Q: The target is a bacterial glycine cleavage system H protein, the lipoyl-bearing carrier in glycine breakdown.

Target sequence: MNVPEGIKYTKEHEWCRKEEDGTVTIGITDHAQDALGDVVYVELPQVGEEYESGSELAEVESTKATAPVYSPVTGKVVAVNDQVESTPELVNRSPYDEGWLVRMEMSVPSQYSKLLTAESYRKHLEEEEEG

Starting antibody Fv: VH: EVQLVESGGNLVQPGGSLRLSCEVSGFTLSSYSMSWVRQAPGQGLEWLSIIYSNGYAYYAESVKDRFTISRPDSKNTLYLQMNSLRAEDTGTYFCARIQGRVRHGSGVWGQGTTVTVSS VL: DIQMTQSPSSLSASVGDRVTITCQASQDVHSYLNWYQQKPGKAPKLLIYGASTLQTGVSSKFSGSGSGTHFTLTISSLQPEDIATYYCQQLFYESKSFGGGTKVEIK

A model of the two together, with the target as the first chain:
């Protein structure tokens, strides 16, 4: 499973990348898209909505099941990926690039530094496989 | 006012075909996921099919390959095409509008149309 | 397909009684469980979604609880207008299956 360096992760299999303008881009990991199977529908929030860390930000529906996407940070939605709404398979094919879901402006920036590194996330994946 | 009105229920012989219609008013049909649910006489509810707002359709195993859900873009009507009908397809067929999130379920229902499959 | 089992299949209670209905999923559906009420000859009506969230316009006499595989619907004080069949539905798996229903009557 691909786990890029230089971005952050959650135990719920979201990734979070801080952009140069201080916003964050959020999606689901390569592990999550592989476990879900073929993504057929994505429900995204509306721009301007506010979310707390850990609350349900979006939903990804596959041929198998629904996966909630929890917000890694507290903040306000500033963009959503319209391409994923029309072409949900981008979540499978390009989870870290074209398959991004939501961009947020953080209201509690210190939350970002507390997210998992790529190394910590890989360790989390190993522990889930053993347990 | 949001309304769903089913029609097209009829008596049909086994092996026959029937197309149900669900005319909608008070909302944009393509902006919502829509579902068909049936109920045999004296029995419980059985989910049959969903069409998501992006146009993807999914079916219960009992009707997969025989039933097709559709909603042509230029109409305010959801359809259920039913082929190779069997006696066990007898029942009342409801269309339902899914709420803004699919996991929130069916918040608006029609009153149903009755299908009888009998020789 | 995921199986949804409701119990009891029917019950009779007196006006004013507290009524509890259960729904059990064969697999973990998290909190993706909805409750519907269907009165005789009528279309179903959504009562509760997400296991415990009351639908807009529904009386607070109805409440839901549970997660995972075991869920309950409670009617705090049964009244004649609550005579109906109650259905659970899971929305986690694509089959979106309903339970078999619980018919509630007044003694």
């Amino acid at each position: 499973m691909n786990v890029p360096e230089g971005i952050k992760y959650t135990k719920e299999h979201e990734w979070c990348r801080k952009e140069e303008d201080g916003t964050v881009t959020i999606g689901i990991t390569d592990h999550a898209q592989d476990a879900l199977g073929d993504v057929v529908y994505v429900e995204l929030p509306q721009v301007g909505e506010e979310y707390e860390s850990g609350s349900e930000l979006a939903e990804v529906e596959s041929t198998k099941a629904t996966a909630p996407v929890y917000s890694p940070v507290t903040g306000k939605v500033v963009a959503v990926n319209d391409q994923v709404e029309s072409t949900p398979e981008l979540v499978n094919r390009s989870p870290y690039d074209e398959g991004w879901l939501v961009r947020m402006e953080m209201s509690v920036p210190s939350q970002y530094s507390k997210l998992l590194t790529a190394e910590s996330y890989r360790k989390h994946l190993e522990e889930e496989e053993e347990g | 006012e949001v309304q769903l009105v089913e029609s097209g229920g009829n008596l049909v012989q086994p092996g026959g075909s029937l197309r149900l219609s669900c005319e909608v008013s008070g909302f944009t049909l393509s902006s919502y996921s829509m579902s068909w649910v049936r109920q045999a006489p004296g029995q419980g509810l059985e989910w049959l099919s969903i069409i998501y707002s992006n146009g993807y359709a999914y079916y219960a195993e009992s009707v997969k390959d025989r039933f097709t859900i559709s909603r042509p873009d230029s109409k305010n009507t959801l359809y259920l095409q039913m082929n190779s009908l069997r006696a066990e397809d007898t029942g009342t067929y409801f269309c339902a509008r899914i709420q803004g999130r699919v996991r929130h379920g069916s918040g608006v229902w029609g009153q149903g149309t009755t299908v009888t499959v009998s020789s | 397909d995921i199986q949804m089992t409701q119990s009891p299949s029917s019950l009779s209670a007196s006006v004013g009684d507290r009524v509890t209905i259960t729904c059990q999923a064969s697999q973990d559906v998290h909190s993706y469980l909805n409750w519907y009420q269907q009165k005789p000859g009528k279309a179903p009506k959504l009562l509760i979604y997400g296991a415990s969230t009351l639908q807009t316009g529904v009386s607070s006499k109805f409440s839901g609880s549970g997660s995972g595989t075991h869920f309950t619907l409670t009617i705090s004080s049964l009244q004649p207008e609550d005579i109906a069949t109650y259905y659970c539905q899971q929305l986690f798996y694509e089959s979106k299956s309903f339970g078999g229903g619980t018919k509630v009557e007044i003694k």

What is the site like?

A: It is an acidic surface of strands and loops, where target E43, E56, E59 and E61 lie alongside V40, Y41 and the stretch from T63 to P68. Numbering runs sequentially along each chain, without an antibody scheme. All structures and binding outcomes here are computed, and only experiments could confirm them.

At the start, heavy-chain CDR-H2 covers target V40 and Y41, CDR-H3 faces the glutamates, and light-chain CDR-L3 runs beside target A65 and T66.

Q: How does the candidate with heavy-chain N54K+Y56F fare?

A: It ranks far lower than the start. Heavy-chain N54 hydrogen-bonds to the backbone of target V40 and rests against target Y41, while heavy-chain Y56 covers that same valine. The altered antibody cannot be placed reliably, and this pair alone cannot show which change is responsible.

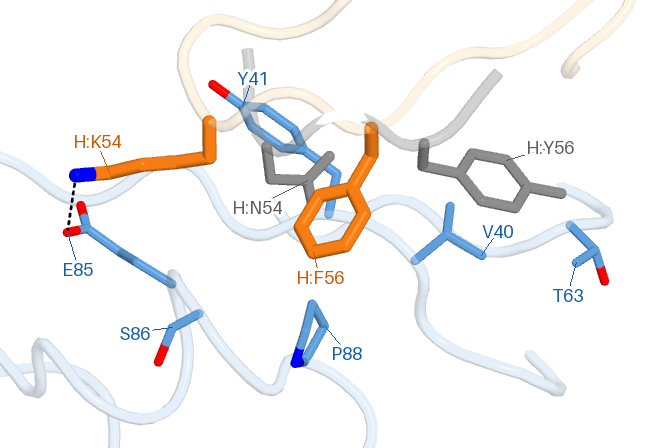
Heavy-chain N54K+Y56F near target V40 and Y41, with old side chains gray, new ones orange and target residues blue. The close-ups each come from a single predicted structure, whose polar contacts are dashed; the text goes by what most predictions agree on, which may be fewer bonds.

Q: What about heavy-chain G100R?

A: This change is predicted to strengthen binding and is carried forward. The CDR-H3 glycine only grazes target E43, whereas arginine reaches target E49 to form a salt bridge. That charge pairing probably outweighs the loss of heavy-chain V102's packing against target E43 and light-chain Y32's hydrogen bond to target E59.

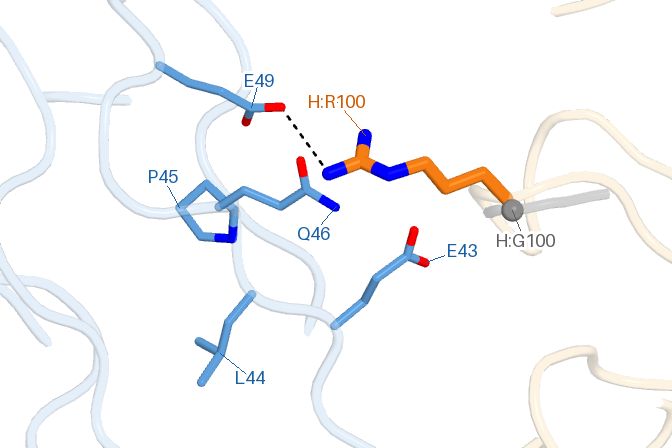
Heavy-chain G100R with target E43 and E49.

Q: And heavy-chain R100F at the same position?

A: It ranks lower than the best design so far, so arginine stays. Phenylalanine lies against target E43 but gives up the salt bridge. Hydrogen bonds appear elsewhere, yet heavy-chain V102 and R103 lose packing. Positive charge seems to suit this acidic spot better than bulk alone.

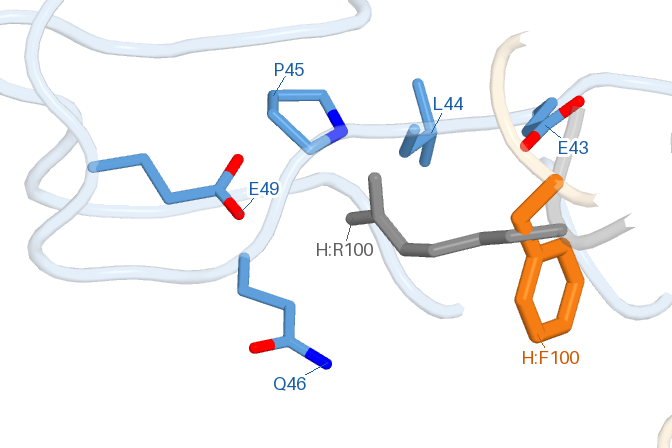
Heavy-chain R100F beside target E43, P45 and E49.

Q: What does heavy-chain Y56M do?

A: It is expected to reduce affinity and is dropped. Both side chains sit against target V40 from CDR-H2, so the contacts do not explain the difference. A rigid ring may cover the valine better than a flexible chain.

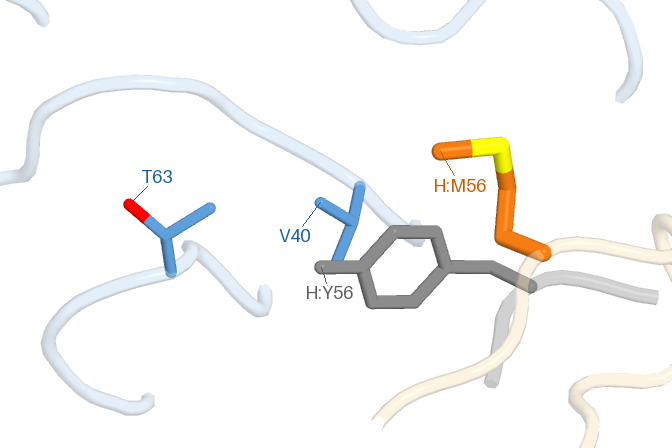
Heavy-chain Y56M with target V40 and T63.

Q: How about light-chain F92W, in CDR-L3?

A: The calculation disfavors it. Phenylalanine nestles against target A65 while its backbone hydrogen-bonds to target T66. Tryptophan keeps the backbone-to-backbone bond, but loses the other bonding to that threonine and leans on target P68 instead of A65. The larger ring apparently fits less well, and phenylalanine remains.

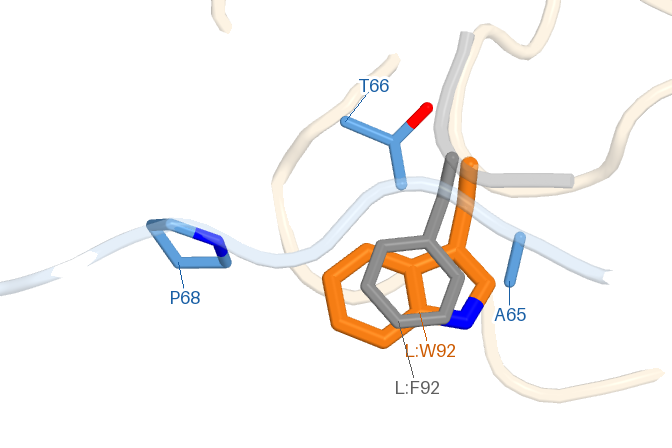
Light-chain F92W alongside target A65, T66 and P68.

Q: And light-chain F92D?

A: That is predicted to impair binding severely and is discarded. No dependable bound structure emerges, so the new contacts are unknown. Aspartate removes the ring that covers target A65 and brings negative charge toward an acidic surface, and either could plausibly hurt.

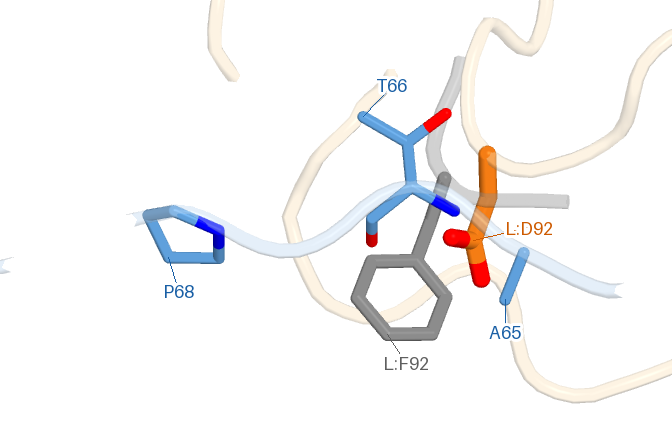
Light-chain F92D near target A65, T66 and P68.

Q: What happens with heavy-chain N54S + light-chain Y32K + light-chain E94G?

A: The combination ranks lower, and none of it is kept. The antibody shifts on the target. Serine retains the hydrogen bond to the target V40 backbone but contacts target P88 in place of Y41. Lysine, in CDR-L1, trades tyrosine's packing against target T66 and P68 for salt bridges to target E56 and E59. Glycine gives up contact with target T63 and K64 and just brushes target E61.

Heavy-chain S53 and V102 also lose their hold on target Y41, although CDR-H2 gains other contacts. Loosening around that tyrosine may offset the new salt bridges, but no single change can be blamed.

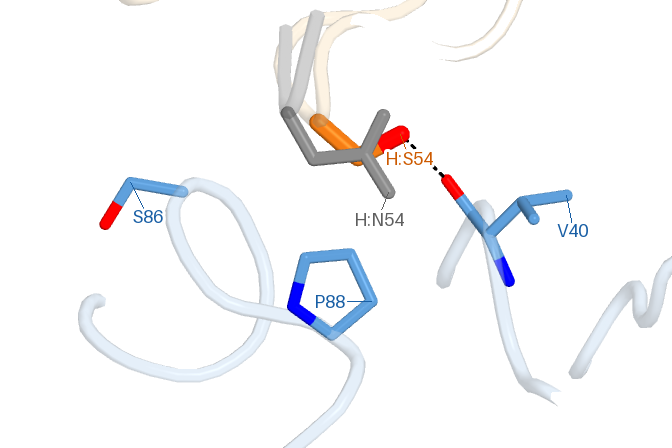
Heavy-chain N54S near target V40, S86 and P88, with the old binder superimposed on the new pose.

Q: What does heavy-chain N54K do by itself?

A: It is predicted to weaken binding greatly, so asparagine stays. As with the earlier pair, the placement is uncertain, and lysine alone is evidently enough for a large drop. Its long, charged chain probably cannot fit where the compact asparagine meets the target V40 backbone and Y41.

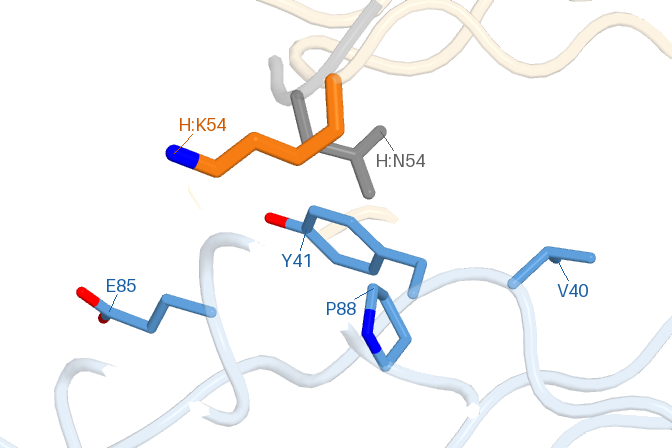
Heavy-chain N54K with target V40, Y41, E85 and P88.

Q: How does light-chain E94A compare?

A: It is expected to enhance affinity and joins the best design so far. Glutamate lies against target T63 and K64, while alanine forms a backbone-to-backbone hydrogen bond with target K64. In the starting model the glutamate also sits close to target E61, so a small neutral residue may both ease repulsion and let the backbones meet.

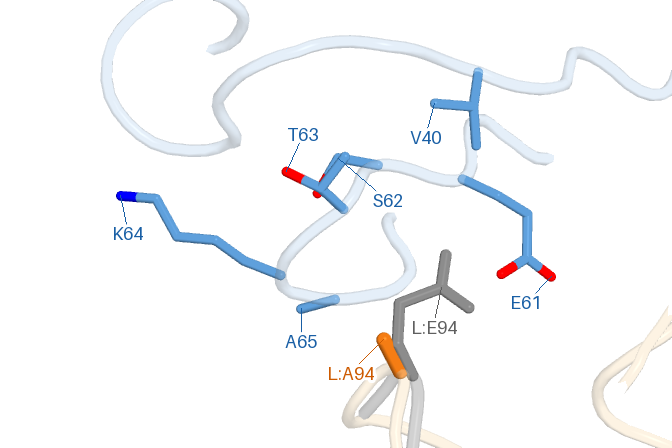
Light-chain E94A beside target E61, T63 and K64.

Q: What about heavy-chain H104K?

A: It ranks about the same, and histidine is retained. This CDR-H3 histidine has no persistent target contact at this stage, whereas lysine forms salt bridges with target E59 and E61. However, heavy-chain R103 loses its bridge to target E59 and its packing against target E56 and E59. The neighboring positive charges may compete, leaving little net gain.

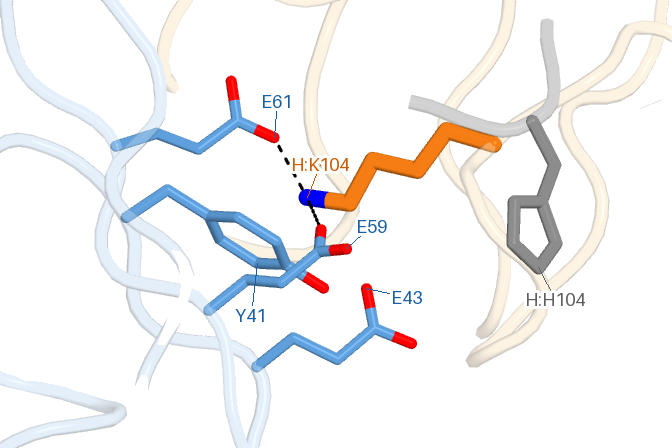
Heavy-chain H104K with target E59 and E61.

Q: What comes of heavy-chain S33N+Q99L+R101M?

A: The calculation favors this candidate, and all three changes are carried forward. In CDR-H1, asparagine reaches target Y41, where serine has no lasting contact. Heavy-chain position 99 makes no stable target contact before or after. Methionine settles against target E56, A58 and E59, which the arginine only skims. Meanwhile, heavy-chain R100 gains packing and a salt bridge with target E43, plus a hydrogen bond to the target L57 backbone.

Glutamates have nonpolar stems, so a close-fitting neutral chain may serve better than a loosely placed charge, though the credit belongs to the set.

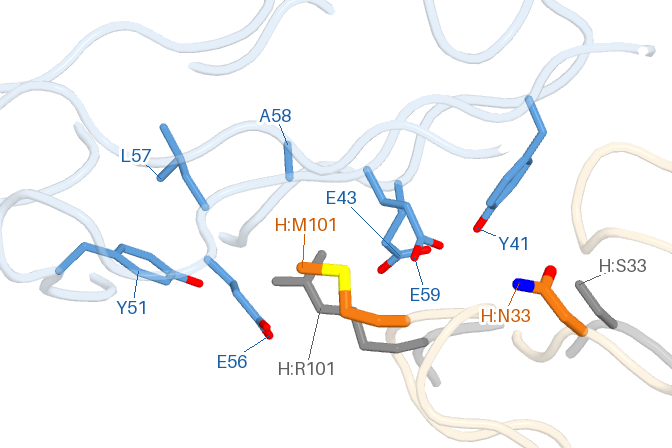
Heavy-chain S33N+R101M with target Y41, E56, A58 and E59.

Q: And heavy-chain V102Q?

A: Binding is predicted to weaken, so valine stays. Valine presses against target E61 and hydrogen-bonds through its backbone to target E59, while glutamine holds no consistent contact. Despite gains elsewhere, heavy-chain R100 loses its bond to target L57 and heavy-chain M101 leaves target A58. The compact, branched valine may help seat the whole loop.

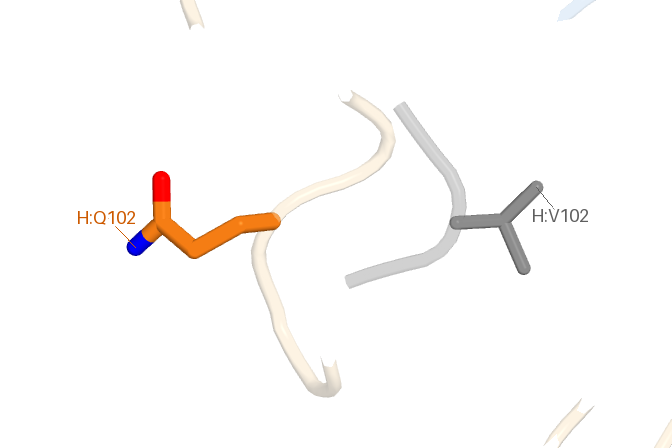
Heavy-chain V102Q, with the old binder overlaid on the new pose and no target residue close enough to draw.

Q: How does heavy-chain R103Y fare?

A: It ranks lower and is set aside. Arginine forms salt bridges with target E56 and E59, bonds to the latter through its backbone, and lies against target T66 and P68. Tyrosine makes only glancing contact with those glutamates. Its neighbors gain hydrogen bonds, but heavy-chain S53 and N54 lose contacts with target Y41, suggesting that arginine anchors more than its own patch.

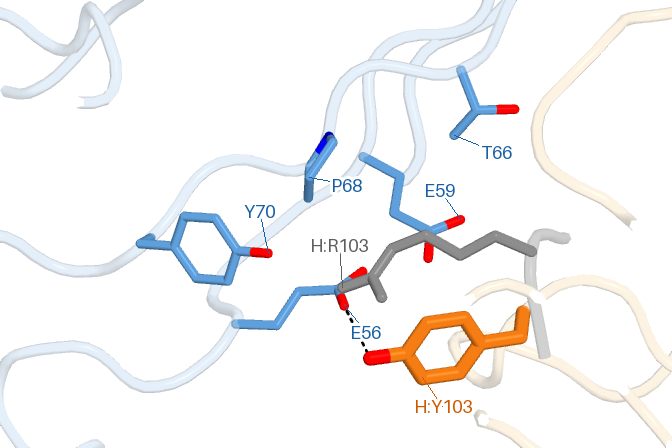
Heavy-chain R103Y near target E56, E59, T66 and P68.

Q: What about heavy-chain Y58M + light-chain Q55H?

A: The pair is predicted to improve binding and is kept. In CDR-H2, tyrosine lightly brushes target T63, and methionine does little more with target S62 and T63. Light-chain position 55, in CDR-L2, has no sustained target contact either way. The contacts do not explain this gain, and neither change is assessed alone.

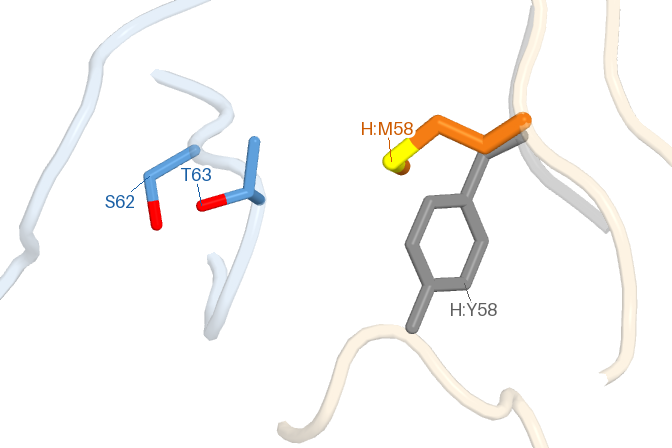
Heavy-chain Y58M beside target S62 and T63.

Q: Which design comes out best overall?

A: The one carrying heavy-chain S33N+Y58M+Q99L+G100R+R101M and light-chain Q55H+E94A. It ranks far higher than the start, and its interface is predicted with confidence.

Final sequence: VH: EVQLVESGGNLVQPGGSLRLSCEVSGFTLSSYNMSWVRQAPGQGLEWLSIIYSNGYAMYAESVKDRFTISRPDSKNTLYLQMNSLRAEDTGTYFCARILRMVRHGSGVWGQGTTVTVSS VL: DIQMTQSPSSLSASVGDRVTITCQASQDVHSYLNWYQQKPGKAPKLLIYGASTLHTGVSSKFSGSGSGTHFTLTISSLQPEDIATYYCQQLFYASKSFGGGTKVEIK

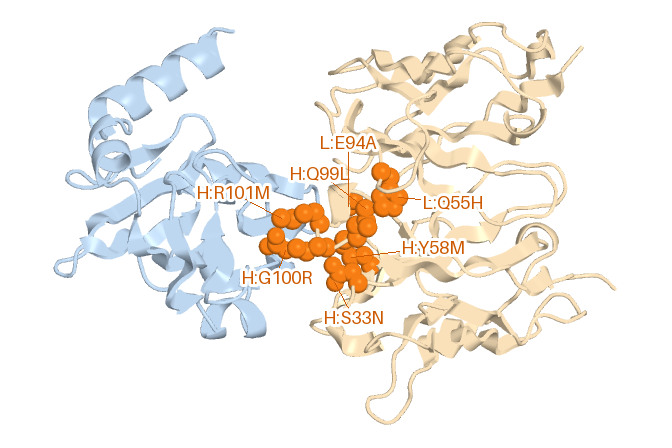
The whole final complex, with the target pale blue, the binder pale orange and side chains that differ from the start as orange spheres.

Q: So what does this target want from a binder?

A: At the acidic patch, the predictions favor well-placed positive charges with nonpolar packing between them. Heavy-chain R100 pairs with target E43, heavy-chain R103 with target E56 and E59, and light-chain K96 with target E61, while heavy-chain M101 and V102 supply the packing.

Around target V40 and Y41, they favor compact polar residues at heavy-chain 33, 53 and 54, flanked by the rings of heavy-chain Y52 and Y56. Along target K64 to T66, they favor backbone pairing, with phenylalanine at light-chain 92 and a small neutral alanine at light-chain 94. Support for heavy-chain Y52 and S53 and light-chain K96 comes from modelled contacts alone.

The calculations argue against lysine at heavy-chain 54, methionine at heavy-chain 56, glutamine at heavy-chain 102, aromatic replacements for heavy-chain R100 or R103, and aspartate or tryptophan at light-chain 92. Extra salt bridges do not guarantee a predicted gain, especially when they come at the expense of existing anchors.